# A helical minibinder against Cse2/CasB

The starting design is an 81-residue minibinder that lays two helices against Cse2/CasB, a type I-E CRISPR-associated protein from Streptomyces.

Target sequence: MSPGPEQPDPVPERVRSVAHTMLSSTHGRWSLARNRPALRRDLPPSEPALWMTLDLYRLHPEEAALDTPVFTRAATAVTAAAQLWARAGITHRATSPDHDTTLGAALARASRTSPSIQERFTRLLQSSTLDEIRTVLRPLLHQLPAGSRLDVSALAADFYTLQSPAGSRTVRQDWARAYTGTKARSRRTPTSESAHGKADPA

Starting design: SDLEPLDEEEFEEAQDAIDATFNRKVREIFADHRRELAEAGGEESRGEVERRFERRADVALDKFDRDFERARERHQIYQRQ

Computed backbone of the complex, before any changes:
Amino acid sequence: MSPGPEQPDPVPERVRSVAHTMLSSTHGRWSLARNRPALRRDLPPSEPALWMTLDLYRLHPEEAALDTPVFTRAATAVTAAAQLWARAGITHRATSPDHDTTLGAALARASRTSPSIQERFTRLLQSSTLDEIRTVLRPLLHQLPAGSRLDVSALAADFYTLQSPAGSRTVRQDWARAYTGTKARSRRTPTSESAHGKADPA
Amino acid sequence: SDLEPLDEEEFEEAQDAIDATFNRKVREIFADHRRELAEAGGEESRGEVERRFERRADVALDKFDRDFERARERHQIYQRQ
């Protein structure tokens, strides 16, 4: 990986880190679980009462101290991801080199057993605003098989980036790339172990 | 053993019930913690009370997670029909 000429925006990574802490640490998990009923109510993710409930002013101190529009964007992103987590009842797992749990990859794997996912994913890619994307994404996440894992913290970072037109295009392209890449690997590696019996020793 | 399917409405009801059960446990744990802190005689005893609270919180969170995973599994069975 060559160093790029651009300086990466540090805020999406801090959003990811805050969301991961909320979804993984004992204290964060406790707070999310206690507040799951509030997260499942029909409130916008921009609602400051939800930000207070999730303690986002303490968890995002740099953004809260320095730049109200950036804090609003970050808090909205974390809250929107938490709301989807609460409604879908999915297990958070940060993506790793061994297990790609990003949205595109998770949906590609689920598409093997739920063919309608590809059409709904196409609709997701045609959506541009955070509100539109959340509306399409909620039923998609319900189609993930039981036991599916999703990197909800990466999704929160994506939701931050999505809140600009250029960022929305970039995020959707990344999702599409992950989806198509995962499907291509699946075709080269069949779902059944017996399909690879061609390596029989003679 | 065998899991009964949950349709969409039943899945929402199961989630509401799991939330209610967890919040009842939270209230119980906090009430016990307040009482145990009031009864603690020194810093060492208070440390033990805090560690017990954290262990109970972890156990409650693990049950909460398992309950939701089972409810999702039951709903997925319905969706595959």

All structures and binding effects described here are predicted by computer; none has been measured in a laboratory.

The binder's first helix runs along target W30, A33, R34, R36, P37 and R40, offering hydrophobic side chains at one end and acidic ones at the other. Its second helix crosses target T26, R29 and W30, then reaches the target loops around G89 and L144 to G147.

## Along the second helix

Consider D62Q. Does it raise, lower or preserve predicted binding? It preserves it. Binder D62 forms a salt bridge with target R29, while the neutral glutamine finds no lasting partner. The bridge seems dispensable, perhaps because binder D65 also pairs with that arginine. The starting design remains the running best.

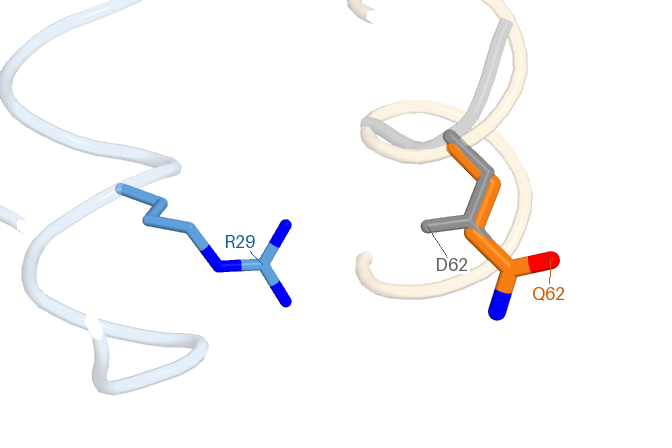
D62Q beside target R29, with the old side chain gray, the new one orange and target residues blue. Here and below, any dashes link polar atoms that lie close in one sampled model; the discussion ignores those that don't recur across predictions.

How does the F64L variant stack up against the running best? It comes out ahead on predicted binding. Binder F64 rests against target A33 and R36, whereas leucine only grazes A33. Elsewhere, binder I29 meets target W30, and binder Q15 loses its hydrogen bond to target R36. The smaller side chain may let the helices settle more comfortably. F64L is carried forward.

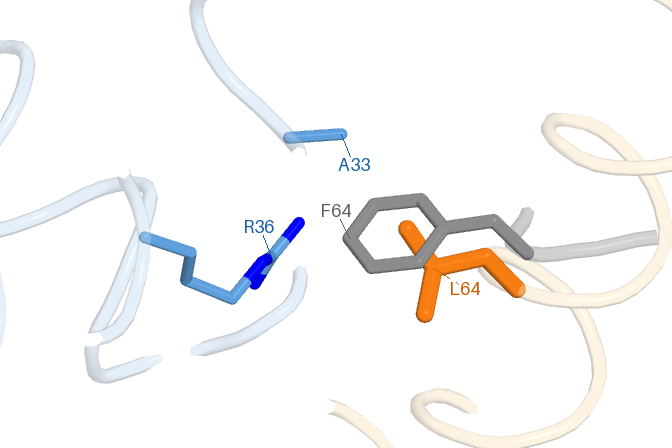
F64L with target A33 and R36.

Is the binder worse after E69Q? No, it is predicted to bind about as well. In the running best, binder E69 touches target G147 and forms a salt bridge with target R149. Glutamine instead hydrogen-bonds to the backbone of target G89 and G147, apparently an even trade. The change is not kept.

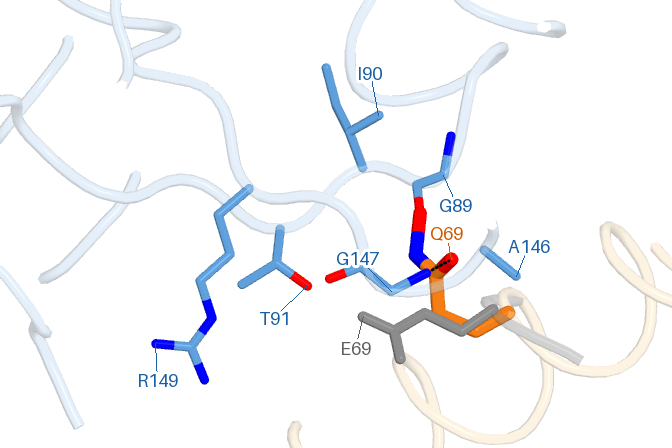
E69Q among target G89, I90, T91, A146, G147 and R149.

Is L61W likely to reinforce the interaction? No, it is predicted to undermine it. Binder L61 lies against target R29 and W30; tryptophan keeps R29 but exchanges W30 for A33. Binder F22 and V26 also lose touch with target R34, and binder D58 loses its hydrogen bond to target T26. The bulky ring probably disturbs the surrounding fit, and leucine stays.

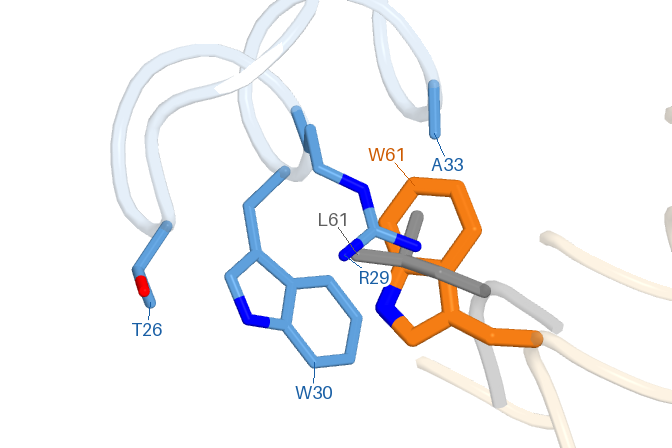
L61W with target T26, R29, W30 and A33.

Is F68P a favourable change for binding? No, the prediction is strongly unfavourable. Binder F68 leans on target R36 and G89, but the proline variant cannot be placed reliably on the target. Proline lacks the backbone hydrogen that a helix needs, so it likely distorts the second helix. The change is dropped.

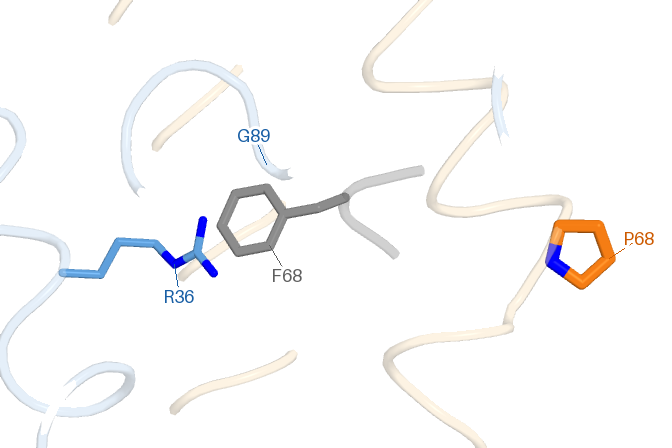
F68P laid onto the earlier design's pose, with target R36 and G89.

## Both helices against target R29 to R40

Consider I29M together with D65L. Do they raise, lower or preserve predicted binding? They lower it. On the first helix, methionine touches target W30 as isoleucine does. On the second, binder D65 gives up its salt bridge with target R29, and leucine only brushes target W85, G89, I90 and T91. Among other shifts, binder D58 turns from target T26 to R29, and binder F22 leaves target R34. Losing the charge may be the cost, but the two changes are not tested separately. Neither is kept.

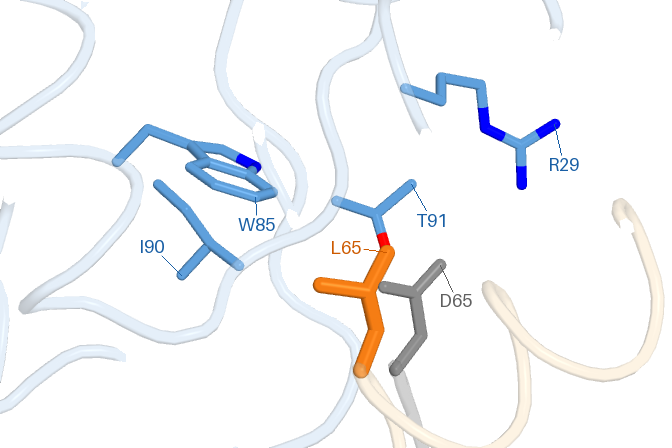
D65L with target R29, W85, I90 and T91.

How does D19I compare with the running best? It is roughly level in predicted binding. Binder D19, on the first helix, contacts target R36 and P37 and forms a salt bridge with R40. Isoleucine lies against all three without the charge. New hydrogen bonds from binder E8 and Q15 may offset the lost bridge and contacts lost by binder I29 and Q76. Aspartate stays.

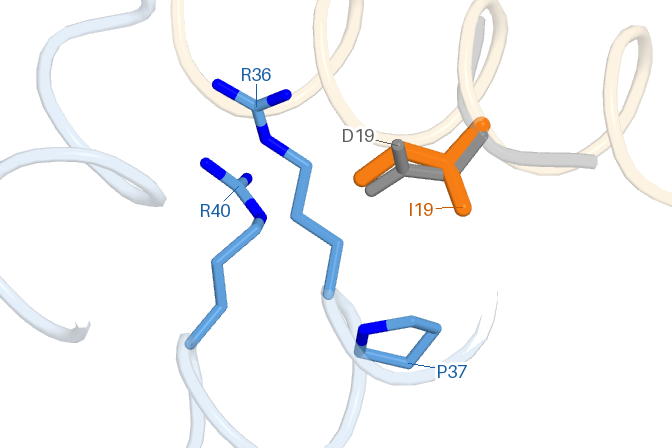
D19I against target R36, P37 and R40.

Is the binder worse after V26A? No, it is predicted to bind far better. Valine and alanine at this first-helix position both touch target W30 and R34, so the differences lie nearby. Binder F30 leaves those two residues, while binder F53 gains contact with target W30 and binder E54 with target T26. Trimming the branched side chain plausibly lets the second helix close in. V26A joins F64L in the running best.

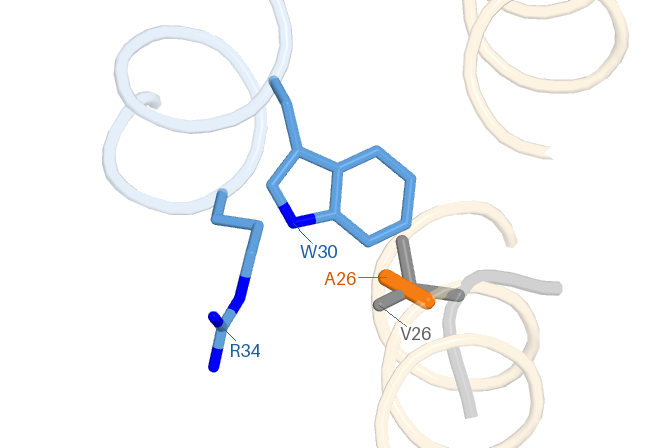
V26A facing target W30 and R34.

Are D16Q and F68I together likely to reinforce the interaction? Yes, it is predicted to be stronger. Binder D16, on the first helix, forms a salt bridge with target R40, which glutamine hardly reaches. On the second helix, binder F68 now touches only target R36, while isoleucine reaches G89 too. Binder E50 gains a hydrogen bond to target H27, and binder E12 loses a backbone hydrogen bond to target R40 and a salt bridge with target R87. Neither change can be credited alone, and both are carried forward.

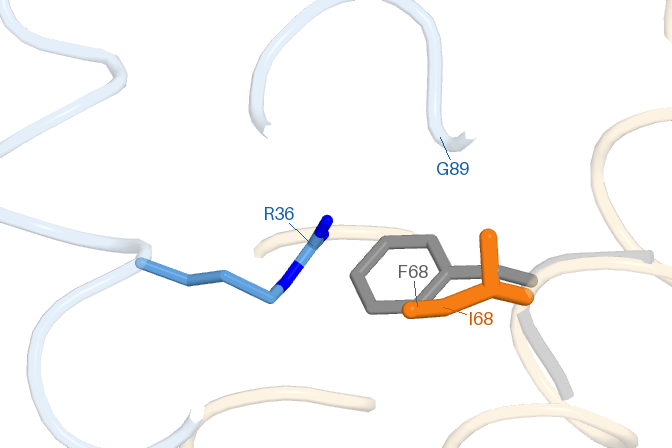
F68I with target R36 and G89.

## The ends of the interface, near target H142 and H27

Would Q79L be favourable for binding? It is predicted to be neutral. Binder Q79, near the end of the second helix, skims target H142, and leucine makes fuller contact. Binder Q15 and R72 also gain contacts, so the contacts alone do not explain the lack of benefit. The running best stands.

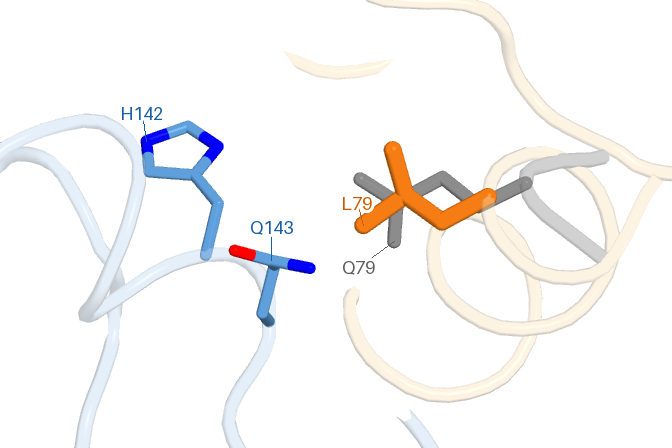
Q79L near target H142 and Q143.

Consider F53M with Q79S. Does the pair raise, lower or preserve predicted binding? It lowers it. The ring of binder F53 sits against target H27 and W30, while methionine holds no lasting contact. Serine loses the light touch of binder Q79 on target H142. Binder E50 and E54 also let go of target H27 and T26. These losses cluster around binder position 53, suggesting that the ring matters, though Q79S may contribute. Both changes are dropped.

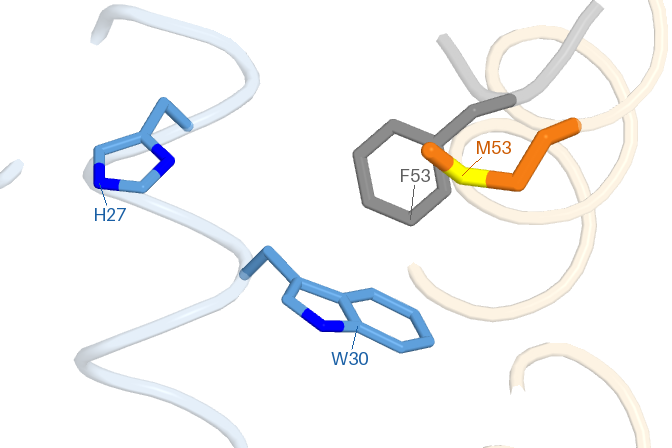
F53M with target H27 and W30.

## The target's P145 loop and W30 patch

Where does E69K stand against the running best? It is roughly level in predicted binding. Here binder E69 touches target A146 and hydrogen-bonds to the backbone of G147. Lysine lies against both without that bond, and binder F11 loses contact with target H142. Since glutamine is also tolerated, charge seems to matter little at this position. Glutamate stays.

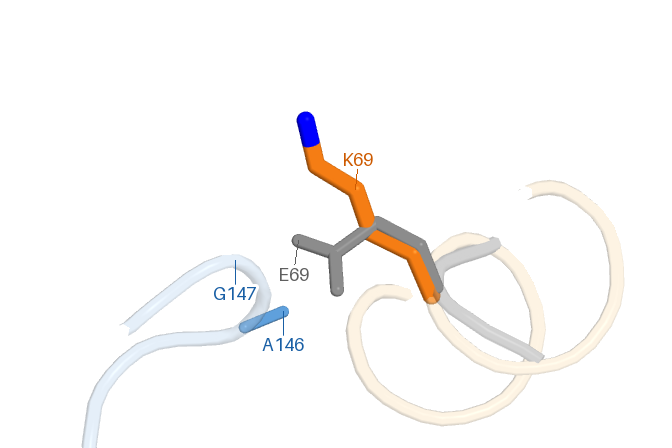
E69K beside target A146 and G147.

Do H75Y and Q76N make a worse binder? No, predicted binding is about the same. Tyrosine rests on target H142, which binder H75 only grazes. Binder Q76 hydrogen-bonds to the backbone of target H142 and L144 and touches P145; the shorter asparagine keeps only the L144 bond. Binder A26 also loses contact with target R34. The gains and losses may cancel, or each may be small. Neither change is kept.

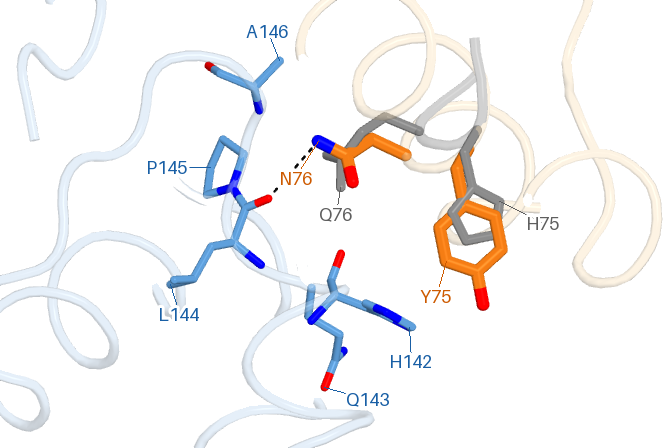
H75Y and Q76N alongside target H142 to A146.

Is the interaction likely to be reinforced by F53L with Q76A? No, it is predicted to be much weaker. Leucine does not maintain the ring's contacts with target H27 and W30, and alanine loses the glutamine's hold on target H142, L144 and P145. The binder shifts on the target, with its I29, E50 and E54 also losing contacts. Loosening both ends of the second helix may explain so large a drop, though each change's share is unknown. Both are discarded.

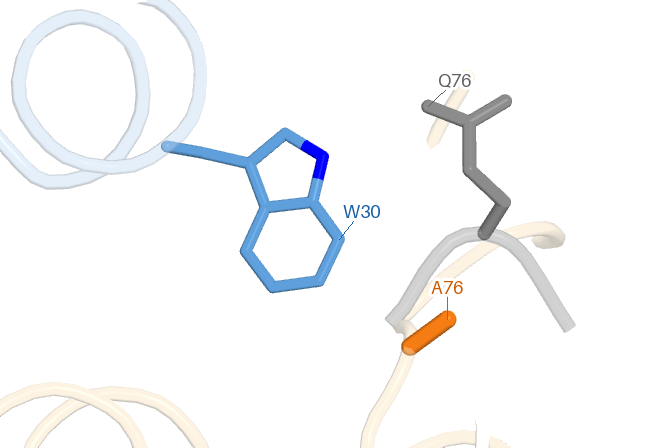
Q76A, with the old binder laid onto the new pose and target W30 drawn.

Is F22V favourable for binding? No, it is predicted to be unfavourable. Binder F22, on the first helix, spans target W30, A33 and R34, while valine reaches only W30. Binder A60 gains contact with that tryptophan, but binder F53 loses it, and binder E50 loses its bond to target H27. Valine is probably too small to fill the space, and phenylalanine stays.

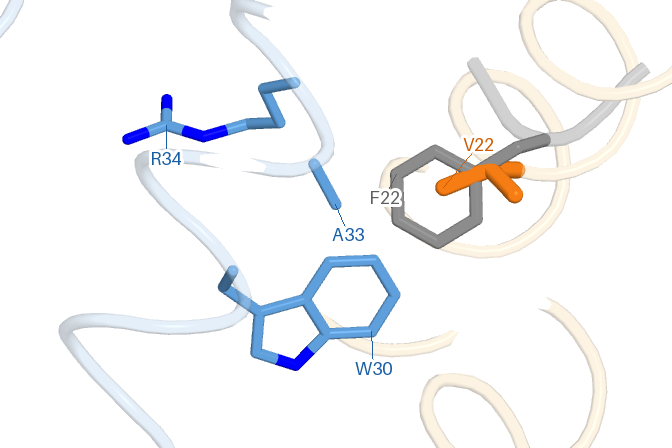
F22V with target W30, A33 and R34.

Consider Q76D. Does predicted binding rise, fall or hold? It holds. The contacts of binder Q76 with target H142, L144 and P145 give way to a hydrogen bond from aspartate to the backbone of target A146. This loop appears to accept several polar partners. The running best is unchanged.

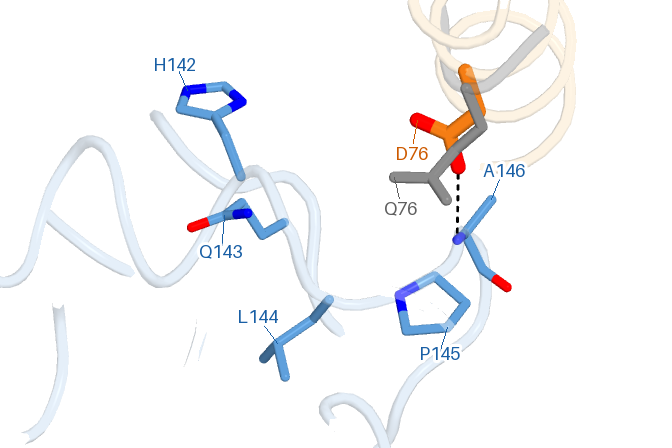
Q76D alongside target H142 to A146.

## The whole interface

The best design overall carries D16Q, V26A, F64L and F68I. It is predicted to bind far better than the start, with a confidently modelled interface.

Final design: SDLEPLDEEEFEEAQQAIDATFNRKAREIFADHRRELAEAGGEESRGEVERRFERRADVALDKLDRDIERARERHQIYQRQ

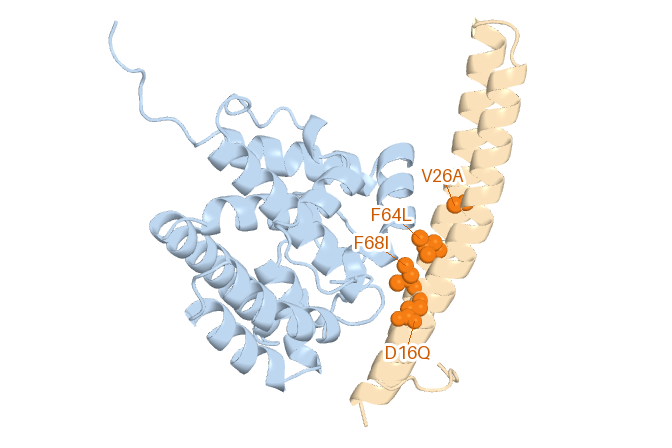
The final complex, with the target pale blue, the binder pale orange and side chains that differ from the start as orange spheres.

The predictions favour a close hydrophobic fit around target W30 and A33. On the binder, that means phenylalanine at 22, a small alanine at 26 and leucines at 61 and 64. An aromatic ring at 53 and an acid at 65, facing target R29, also look useful, as does isoleucine at 68 with glutamine at 16, though all of this rests on paired changes.

Binder positions 19, 62 and 69 can each lose their negative charge at little predicted cost, and position 76 accepts several polar side chains that reach the target's backbone. The predictions argue against tryptophan at 61, proline at 68, shrinking the side chain at 22 to valine, and stripping the contacts at 53 and 76 together.